# Reshaping a minibinder against a NifU-like domain

The surface we are looking at is formed mainly by the target's opening helix and a short helical stretch much later in the chain, with hydrophobic side chains lying among charged ones. It belongs to a NIF system FeS cluster assembly NifU N-terminal domain-containing protein from Verrucomicrobiota, and a 76-residue minibinder covers it with its second and third helices. Every structure and outcome here is computed, not measured.

The target: MTKDAYREILEFHAEHPQGSEPLEDHDCEGTYRSQKTGNHCSVRIKLADGAIERLSAEVKGSALARACASLMVSALVGVRMSEARKTALGVKSFLEAKDASDLPGELIVYRSILSFPERFDCALLAWRAFLESEGS

The starting binder: MNREELKKEMEELIKEQEESVKKGKIANKKYIQFLLEYIRLFFAYEEVGEDDKELEDMVEDLQKDYKALRLIIKSQ

The predicted pose of the binder on its target:
């Protein structure tokens, strides 16, 4: 009964990707390349007082990878870096360990991905790039 | 969330969705907000019991309304 609603959120992010242009001015940068698919993501972060002021995720990959990167950007802008890392670890744990913890906001769509392990690589691409981030 | 709180929240969401359907217009951002609220309330409905007929009817109303809104958003 919620499957159409999850799909609509993912399609919106694929069609209107948040943070798709790389930041010129950033404090942190992380990259990740999937060896399974060759997909790639570069994340750039501008911080203000420990919170994410601006976030970009440049993705070369599938529509799902781009939609999930947009979801990440939307979820993390305005969030303190420490809480953003906890969210990223929570998303990984939700899929990889099937941890039933609640995911905030639009990230609830990850419930629709949980049953499709073949999609995890694309769905986690940007989160893995984010978790690789460090000062530039 | 208890059953009474859930019924109140579903009634409020149904009212808002029906106002948008009546206008025949909805912004993309507002449509996404309605989808998120529907998902949240549906999980609460799963928690409090799917054997409540009044709640079941409200879930059906919410589904009917967001499907009408989907048609509106795609026609804009």
């Amino acid at each position: 009964m919620t499957k159409d609603a999850y799909r609509e959120i993912l399609e919106f992010h694929a069609e209107h990707p948040q943070g798709s242009e790389p930041l010129e001015d950033h404090d942190c940068e992380g990259t990740y390349r999937s060896q399974k698919t060759g997909n790639h993501c570069s994340v750039r972060i501008k911080l203000a007082d420990g919170a994410i002021e601006r976030l970009s995720a440049e993705v070369k990959g599938s529509a799902l990878a781009r939609a999930c990167a947009s979801l990440m950007v939307s979820a993390l802008v305005g969030v303190r870096m420490s809480e953003a890392r906890k969210t990223a670890l929570g998303v990984k744990s939700f899929l990889e360990a099937k941890d039933a913890s609640d995911l905030p906001g639009e990230l609830i769509v990850y419930r629709s991905i949980l049953s499709f392990p073949e999609r995890f690589d694309c769905a986690l691409l940007a989160w893995r790039a984010f978790l690789e981030s460090e000062g530039s | 969330m208890n059953r009474e709180e859930l019924k109140k929240e579903m009634e409020e969401l149904i009212k808002e969705q029906e106002e948008s359907v009546k206008k025949g217009k909805i912004a993309n951002k507002k449509y996404i907000q309605f989808l998120l609220e529907y998902i949240r309330l549906f999980f609460a409905y799963e928690e409090v019991g799917e054997d409540d007929k009044e709640l079941e009817d409200m879930v059906e109303d919410l589904q009917k309304d967001y499907k009408a809104l989907r048609l509106i958003i795609k026609s804009q």

All swaps are in the binder. We compare each mutant with the template, the best design up to that point.

## p.Tyr31Trp and p.Tyr66Arg

The predicted effect of this pair is strongly positive, and it becomes the template. On helix 2, Tyr31 only grazes the target's Glu8, whereas the larger tryptophan rests against it. On helix 3, Arg66 gives up the tyrosine's packing on target Asp4 but brings positive charge to an acidic area. Binder Arg70 and Lys74 gain salt bridges to target Glu11 and Glu15, while some packing on target Ile9 and Ile108 is lost. We cannot divide the credit.

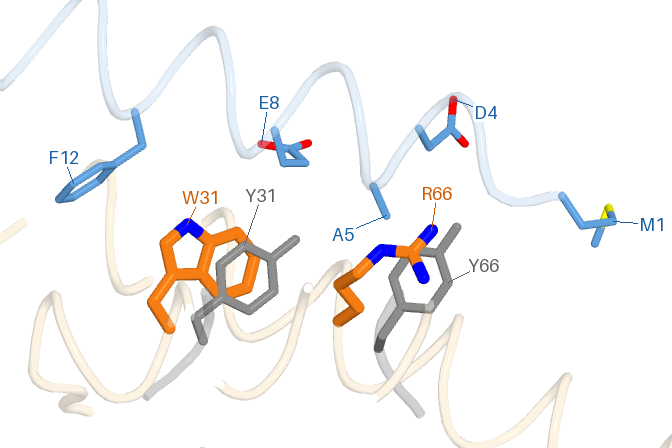
Swaps p.Tyr31Trp and p.Tyr66Arg (old side chains gray, new orange) near target Asp4 and Glu8 (blue). Throughout, dashed lines are the polar contacts of just the one model drawn; some don't hold up in repeat predictions, and the text doesn't count them.

## p.Asn28Tyr and p.Tyr38Phe

Here the predicted effect is strongly negative, so the template stays. In the template, Asn28 lies against target Phe12, and Tyr38 hydrogen-bonds to the backbone of target Met1. Phenylalanine lacks the hydroxyl for that bond, and tyrosine at 28 adds bulk. Either could matter, but the mutant has no reliable pose to inspect.

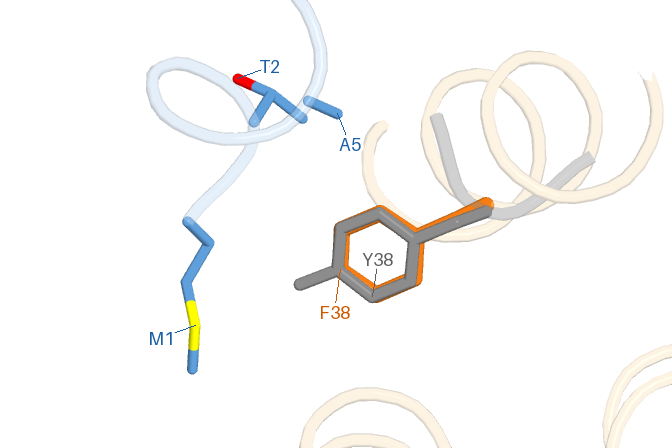
Swap p.Tyr38Phe beside target Met1, Thr2 and Ala5.

## p.Asn28Pro and p.Phe42Leu

The predicted effect is neutral, and neither swap is kept. Pro28 still touches target Phe12, and Leu42 covers target Met1 and Thr2 as phenylalanine does. Binder Arg66 gains a salt bridge to target Asp4, without a net benefit.

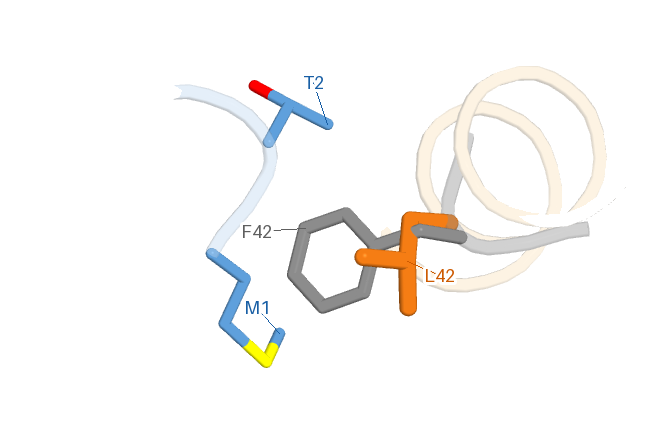
Swap p.Phe42Leu beside target Met1 and Thr2.

## p.Tyr38Phe and p.Ile39Phe

We discard these two, whose predicted effect is sharply negative. Ile39 normally nestles among the target's Ala5, Tyr6 and Ile108, where a rigid ring may not fit. Position 38 also loses its hydroxyl again, and without a dependable pose we cannot separate the causes.

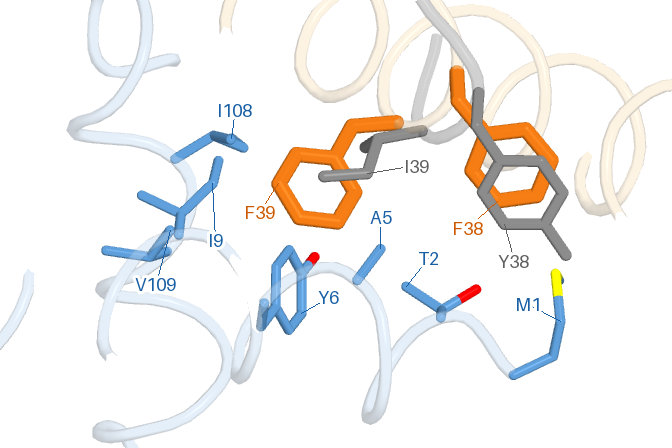
Swaps p.Tyr38Phe and p.Ile39Phe near target Met1, Ala5, Tyr6 and Ile108.

## p.Val21Ile and p.Phe42Leu

This combination has a positive predicted effect and gives us a new template. Position 21, on helix 1, makes no lasting target contact with either side chain. Leu42 preserves the packing on target Met1 and Thr2, and the salt bridge from binder Arg66 to target Asp4 reappears. The neutral mutant with Leu42 shares these features, so the contacts do not explain the gain.

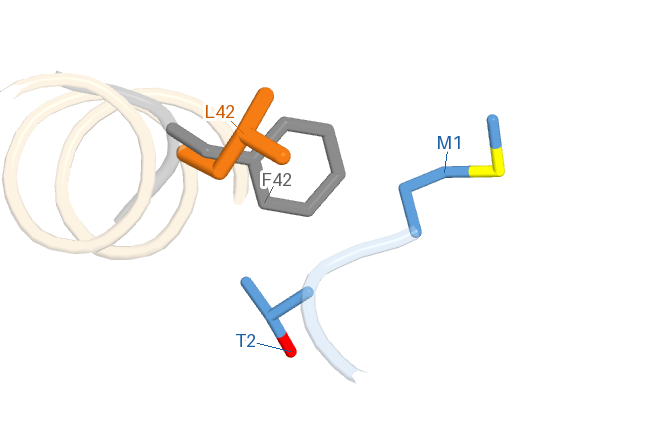
Swap p.Phe42Leu with target Met1 and Thr2.

## p.Phe43Asp

On its own, this swap has a positive predicted effect, and we keep it. Phe43 leans against the target's Arg111, while aspartate forms a salt bridge with it. This spot apparently prefers an opposite charge to a hydrophobic ring.

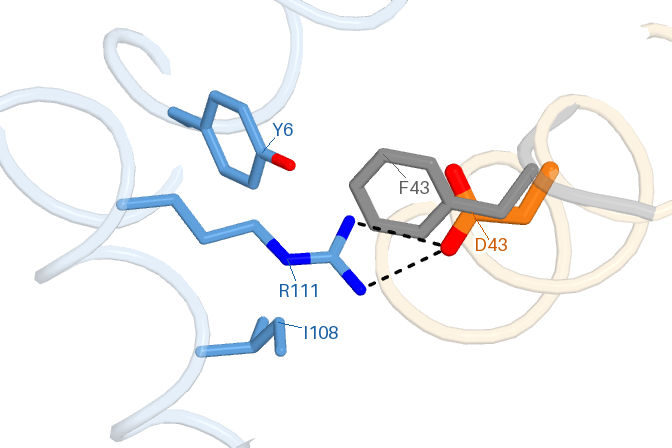
Swap p.Phe43Asp near target Tyr6, Ile108 and Arg111.

## p.Tyr38Gln and p.Gln63Glu

The predicted effect is heavily negative, leaving the template unchanged. Glutamine at 38 removes the ring that covers target Ala5 and holds a hydroxyl toward the backbone of target Met1. Gln63 only brushes that methionine, so the tyrosine seems the greater loss, though no convincing pose emerges to confirm it.

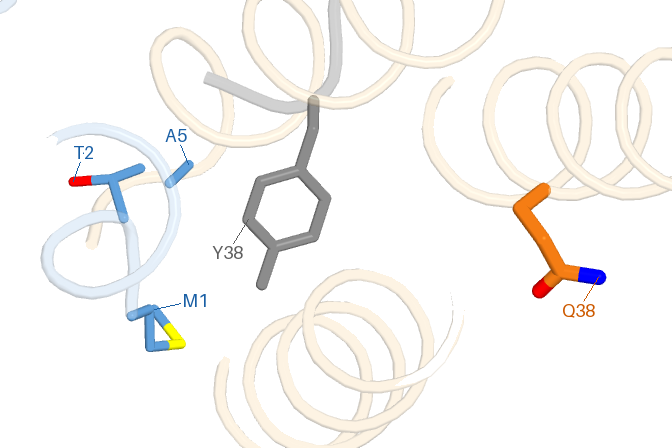
Swap p.Tyr38Gln, overlaid on the template's pose, near target Met1, Thr2 and Ala5.

## p.Ile32Met, p.Leu35Phe, p.Leu36Gly and p.Gln63Asn

Together these have a large negative predicted effect and are dropped. In the template, Ile32 meets target Phe12 and Glu106, Leu35 meets Ala5, Glu8 and Ile9, and Leu36 meets Gly105 and Glu106. The swaps reshape this whole hydrophobic strip, add a helix-weakening glycine and shorten the peripheral residue 63. The pose becomes uncertain, and no single cause can be assigned.

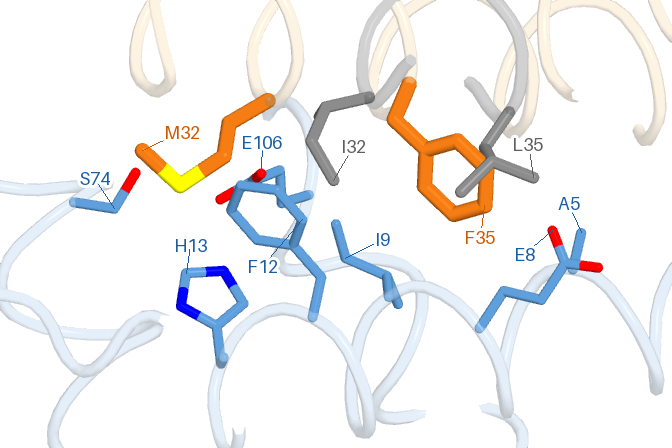
Swaps p.Ile32Met and p.Leu35Phe near target Ala5, Ile9, Phe12 and Glu106.

## p.Asn28Lys, p.Gln33Asp, p.Arg40Lys and p.Ile73Phe

The predicted effect is positive, and all four enter the template. Lys28 retains the contact with target Phe12 and reaches target His16, adding packing and a hydrogen bond. Phe73 settles against both target rings, where isoleucine has no steady contact. Positions 33 and 40 stay off the target. Covering this aromatic patch plausibly explains the gain, which comes even though binder Tyr38 loses its hydrogen bond.

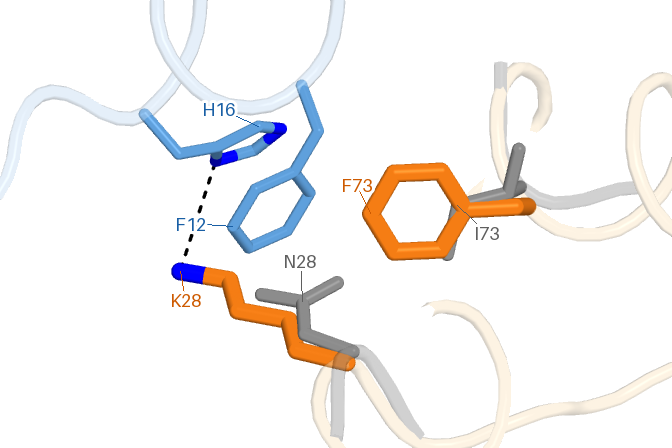
Swaps p.Asn28Lys and p.Ile73Phe beside target Phe12 and His16.

## p.Trp31Lys and p.Ile39Glu

A strongly negative predicted effect rules this pair out. Lysine removes the broad ring lying on target Glu8, and glutamate puts a charge where Ile39 meets target Ala5, Tyr6 and Ile108. Burying that charge is probably costly, but we have no trustworthy pose to check.

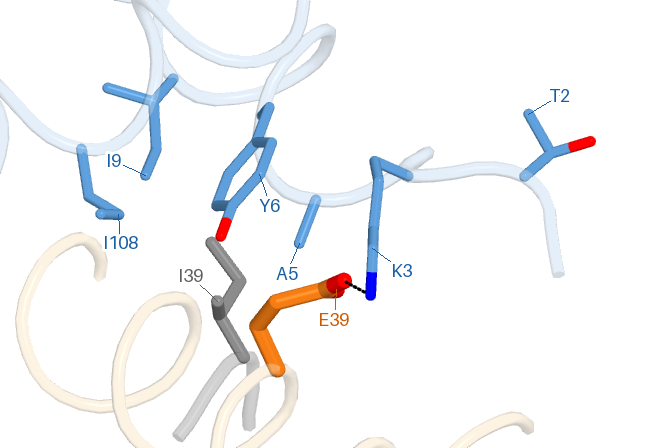
Swap p.Ile39Glu among target Ala5, Tyr6, Ile9 and Ile108.

## p.Trp31Tyr and p.Phe73Ile

Restoring these two starting residues has a strongly negative predicted effect, so the template stands. Tyr31 hydrogen-bonds to target Glu8 in place of the tryptophan's packing, and Ile73 loses hold of target Phe12 and His16. Binder Tyr38 regains its hydrogen bond, yet the polar gains seem unable to replace the ring contacts.

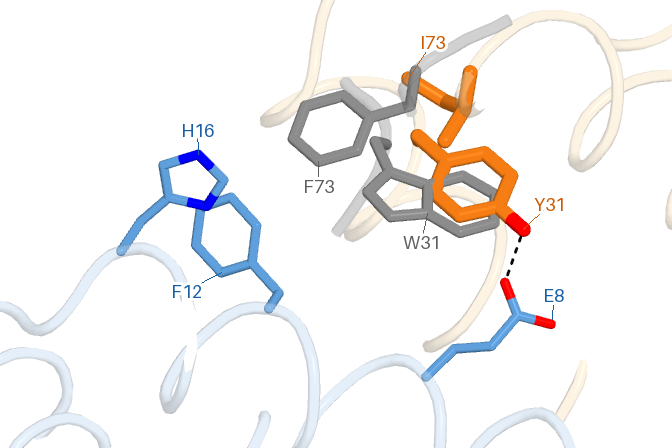
Swaps p.Trp31Tyr and p.Phe73Ile near target Glu8, Phe12 and His16.

## p.Val59Ser, p.Arg66Glu, p.Arg70Met and p.Phe73Met

For this set the predicted effect is deeply negative, and nothing carries forward. The template's two arginines form salt bridges to target Asp4, Glu8 and Glu11; one charge is now reversed and the other removed. Val59, on target Met1, and Phe73, on the aromatic patch, go too. Charge mismatch likely contributes, although the pose is unresolved.

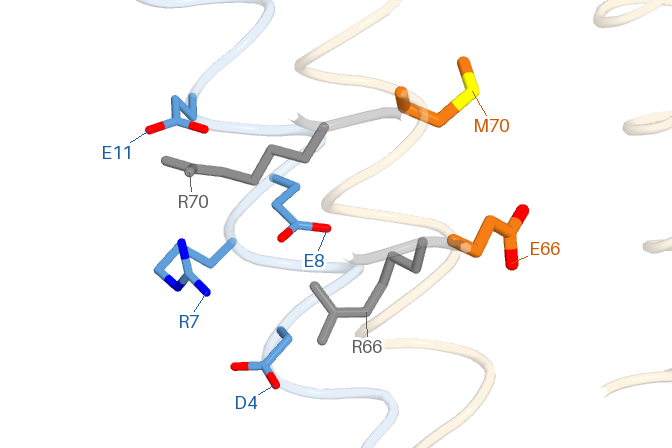
Swaps p.Arg66Glu and p.Arg70Met, overlaid on the template's pose, near target Asp4, Arg7, Glu8 and Glu11.

## p.Glu54Ile

This lone swap has a large negative predicted effect and is set aside. Neither residue at 54 holds a contact with the target. Elsewhere, binder Lys28 stops packing on target His16 and Arg66 lets go of target Asp4. The cause appears indirect, and the contacts do not reveal it.

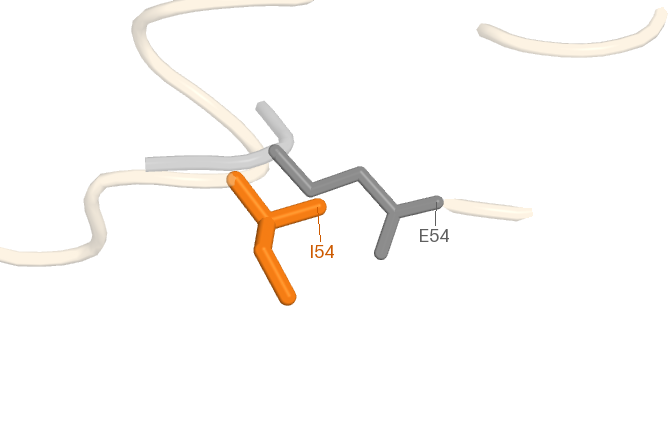
Swap p.Glu54Ile, with no target residue close enough to draw.

## p.Leu35Phe

Tested alone, this swap has a strongly negative predicted effect, and leucine stays. Leu35 fits against the target's Ala5, Glu8 and Ile9, while the mutant finds no reliable pose. Both side chains are hydrophobic, so size or shape is the likely problem.

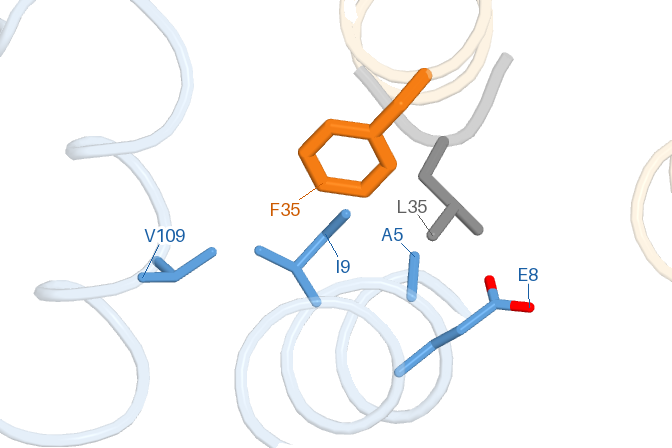
Swap p.Leu35Phe near target Ala5, Glu8 and Ile9.

## p.Leu36Asn and p.Arg66Asn

We pass over this mutant, since its predicted effect is sharply negative. One asparagine replaces the hydrophobic cover on target Gly105 and Glu106; the other cannot make the arginine's salt bridges to target Asp4 and Glu8. Either loss might explain why the pose is no longer well defined.

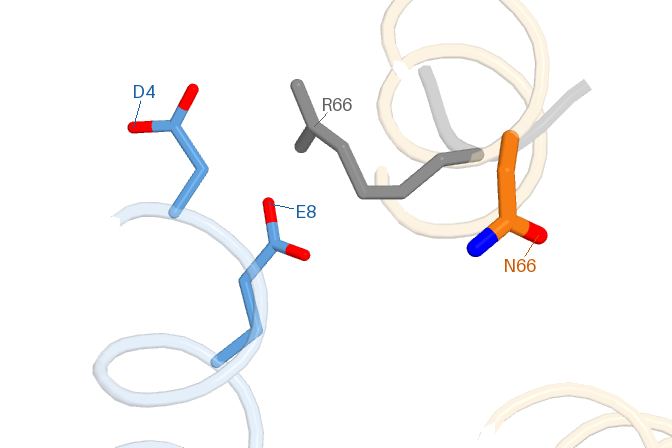
Swap p.Arg66Asn, overlaid on the template's pose, near target Asp4 and Glu8.

## p.Val59Thr

The predicted effect is strongly negative, and we retain valine. Val59 touches target Met1, and threonine exchanges one of its methyl groups for a hydroxyl, after which no credible pose is found. With shape nearly unchanged, we infer that polarity is unwelcome here.

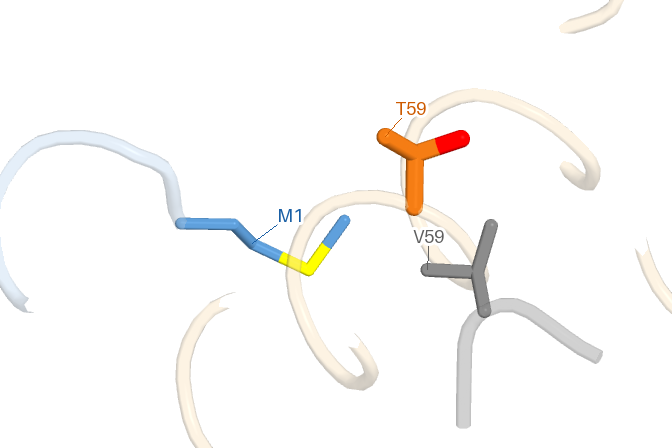
Swap p.Val59Thr, overlaid on the template's pose, beside target Met1.

## p.Arg66Lys and p.Lys74Arg

This exchange has a negative predicted effect and is not adopted. Arg74 preserves the salt bridges to target Glu11 and Glu15. Lys66, however, rests on target Asp4 and Ala5 without the arginine's bridges to Asp4 and Glu8. Arginine's broad, forked end probably spans those two acids better.

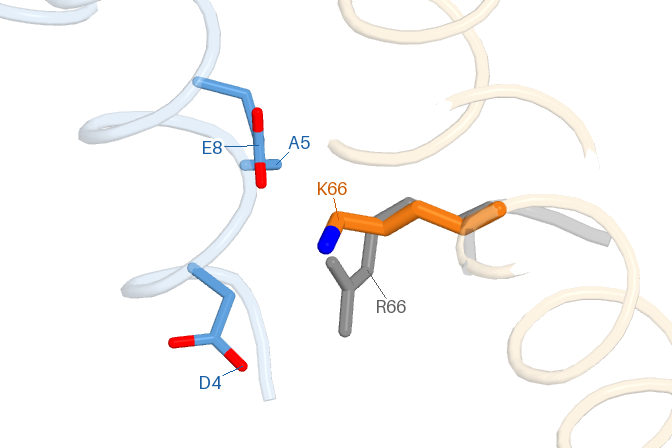
Swap p.Arg66Lys near target Asp4, Ala5 and Glu8.

## p.Val59Met and p.Lys74Tyr

The predicted effect is essentially nil, so we keep the template. Met59 remains hydrophobic but only skims target Met1, which binder Gln63 now contacts. Tyr74 trades salt bridges with target Glu11 and Glu15 for packing on both and a hydrogen bond to the backbone of target Phe12. Gains and losses may cancel.

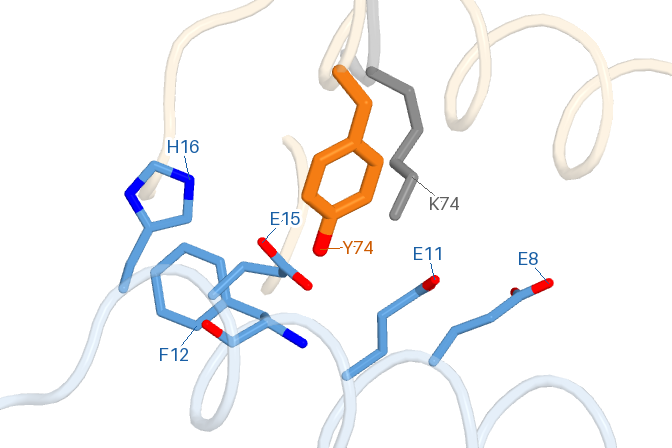
Swap p.Lys74Tyr near target Glu11, Phe12 and Glu15.

## p.Gln63Glu and p.Asp65Ile

With these swaps the predicted effect is positive, and the template takes both. Position 63 goes from brushing target Met1 to holding a like charge near target Asp4, while 65 makes no steady contact before or after. Binder Lys28 loses its hydrogen bond to target His16, and Arg70 its salt bridge to target Glu8. These contacts cannot account for the improvement.

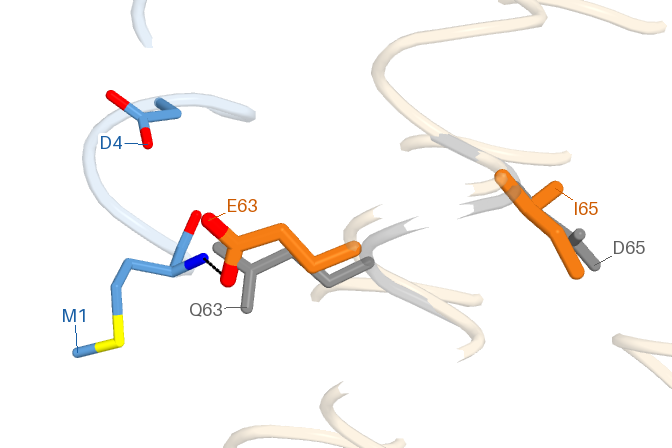
Swaps p.Gln63Glu and p.Asp65Ile, with target Met1 and Asp4.

## What this target wants

That mutant is our best design overall, with a confidently modelled interface and a large predicted gain over the start.

Its sequence: MNREELKKEMEELIKEQEESIKKGKIAKKKWIDFLLEYIKLLDAYEEVGEDDKELEDMVEDLEKIRKALRLIFKSQ

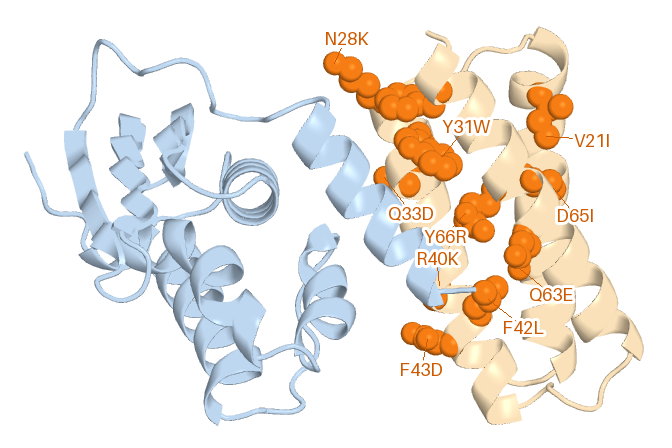
The final complex, target pale blue and binder pale orange, with side chains that differ from the start as orange spheres.

On helix 2, the predictions favor an aliphatic strip of Ile32, Leu35, Leu36 and Ile39 across the target's Ala5, Tyr6, Ile9, Phe12 and residues 105 to 108. Beside it, they favor binder Trp31 on target Glu8, Tyr38 on target Ala5, and an acid at 43 facing target Arg111. Position 42 accepts leucine or phenylalanine.

On helix 3, they favor Arg66 and Arg70 along the target's Asp4, Glu8 and Glu11, with Lys74, or possibly tyrosine, facing Glu11 and Glu15. Binder Phe73, joined by Lys28, covers the target's Phe12 and His16.

The clearest things to avoid are phenylalanine at 35, a polar residue at 59 and isoleucine at 54. Combined swaps also argue, less directly, against a ring or charge at 39, small or polar residues at 36, and replacing Tyr38 or Arg66.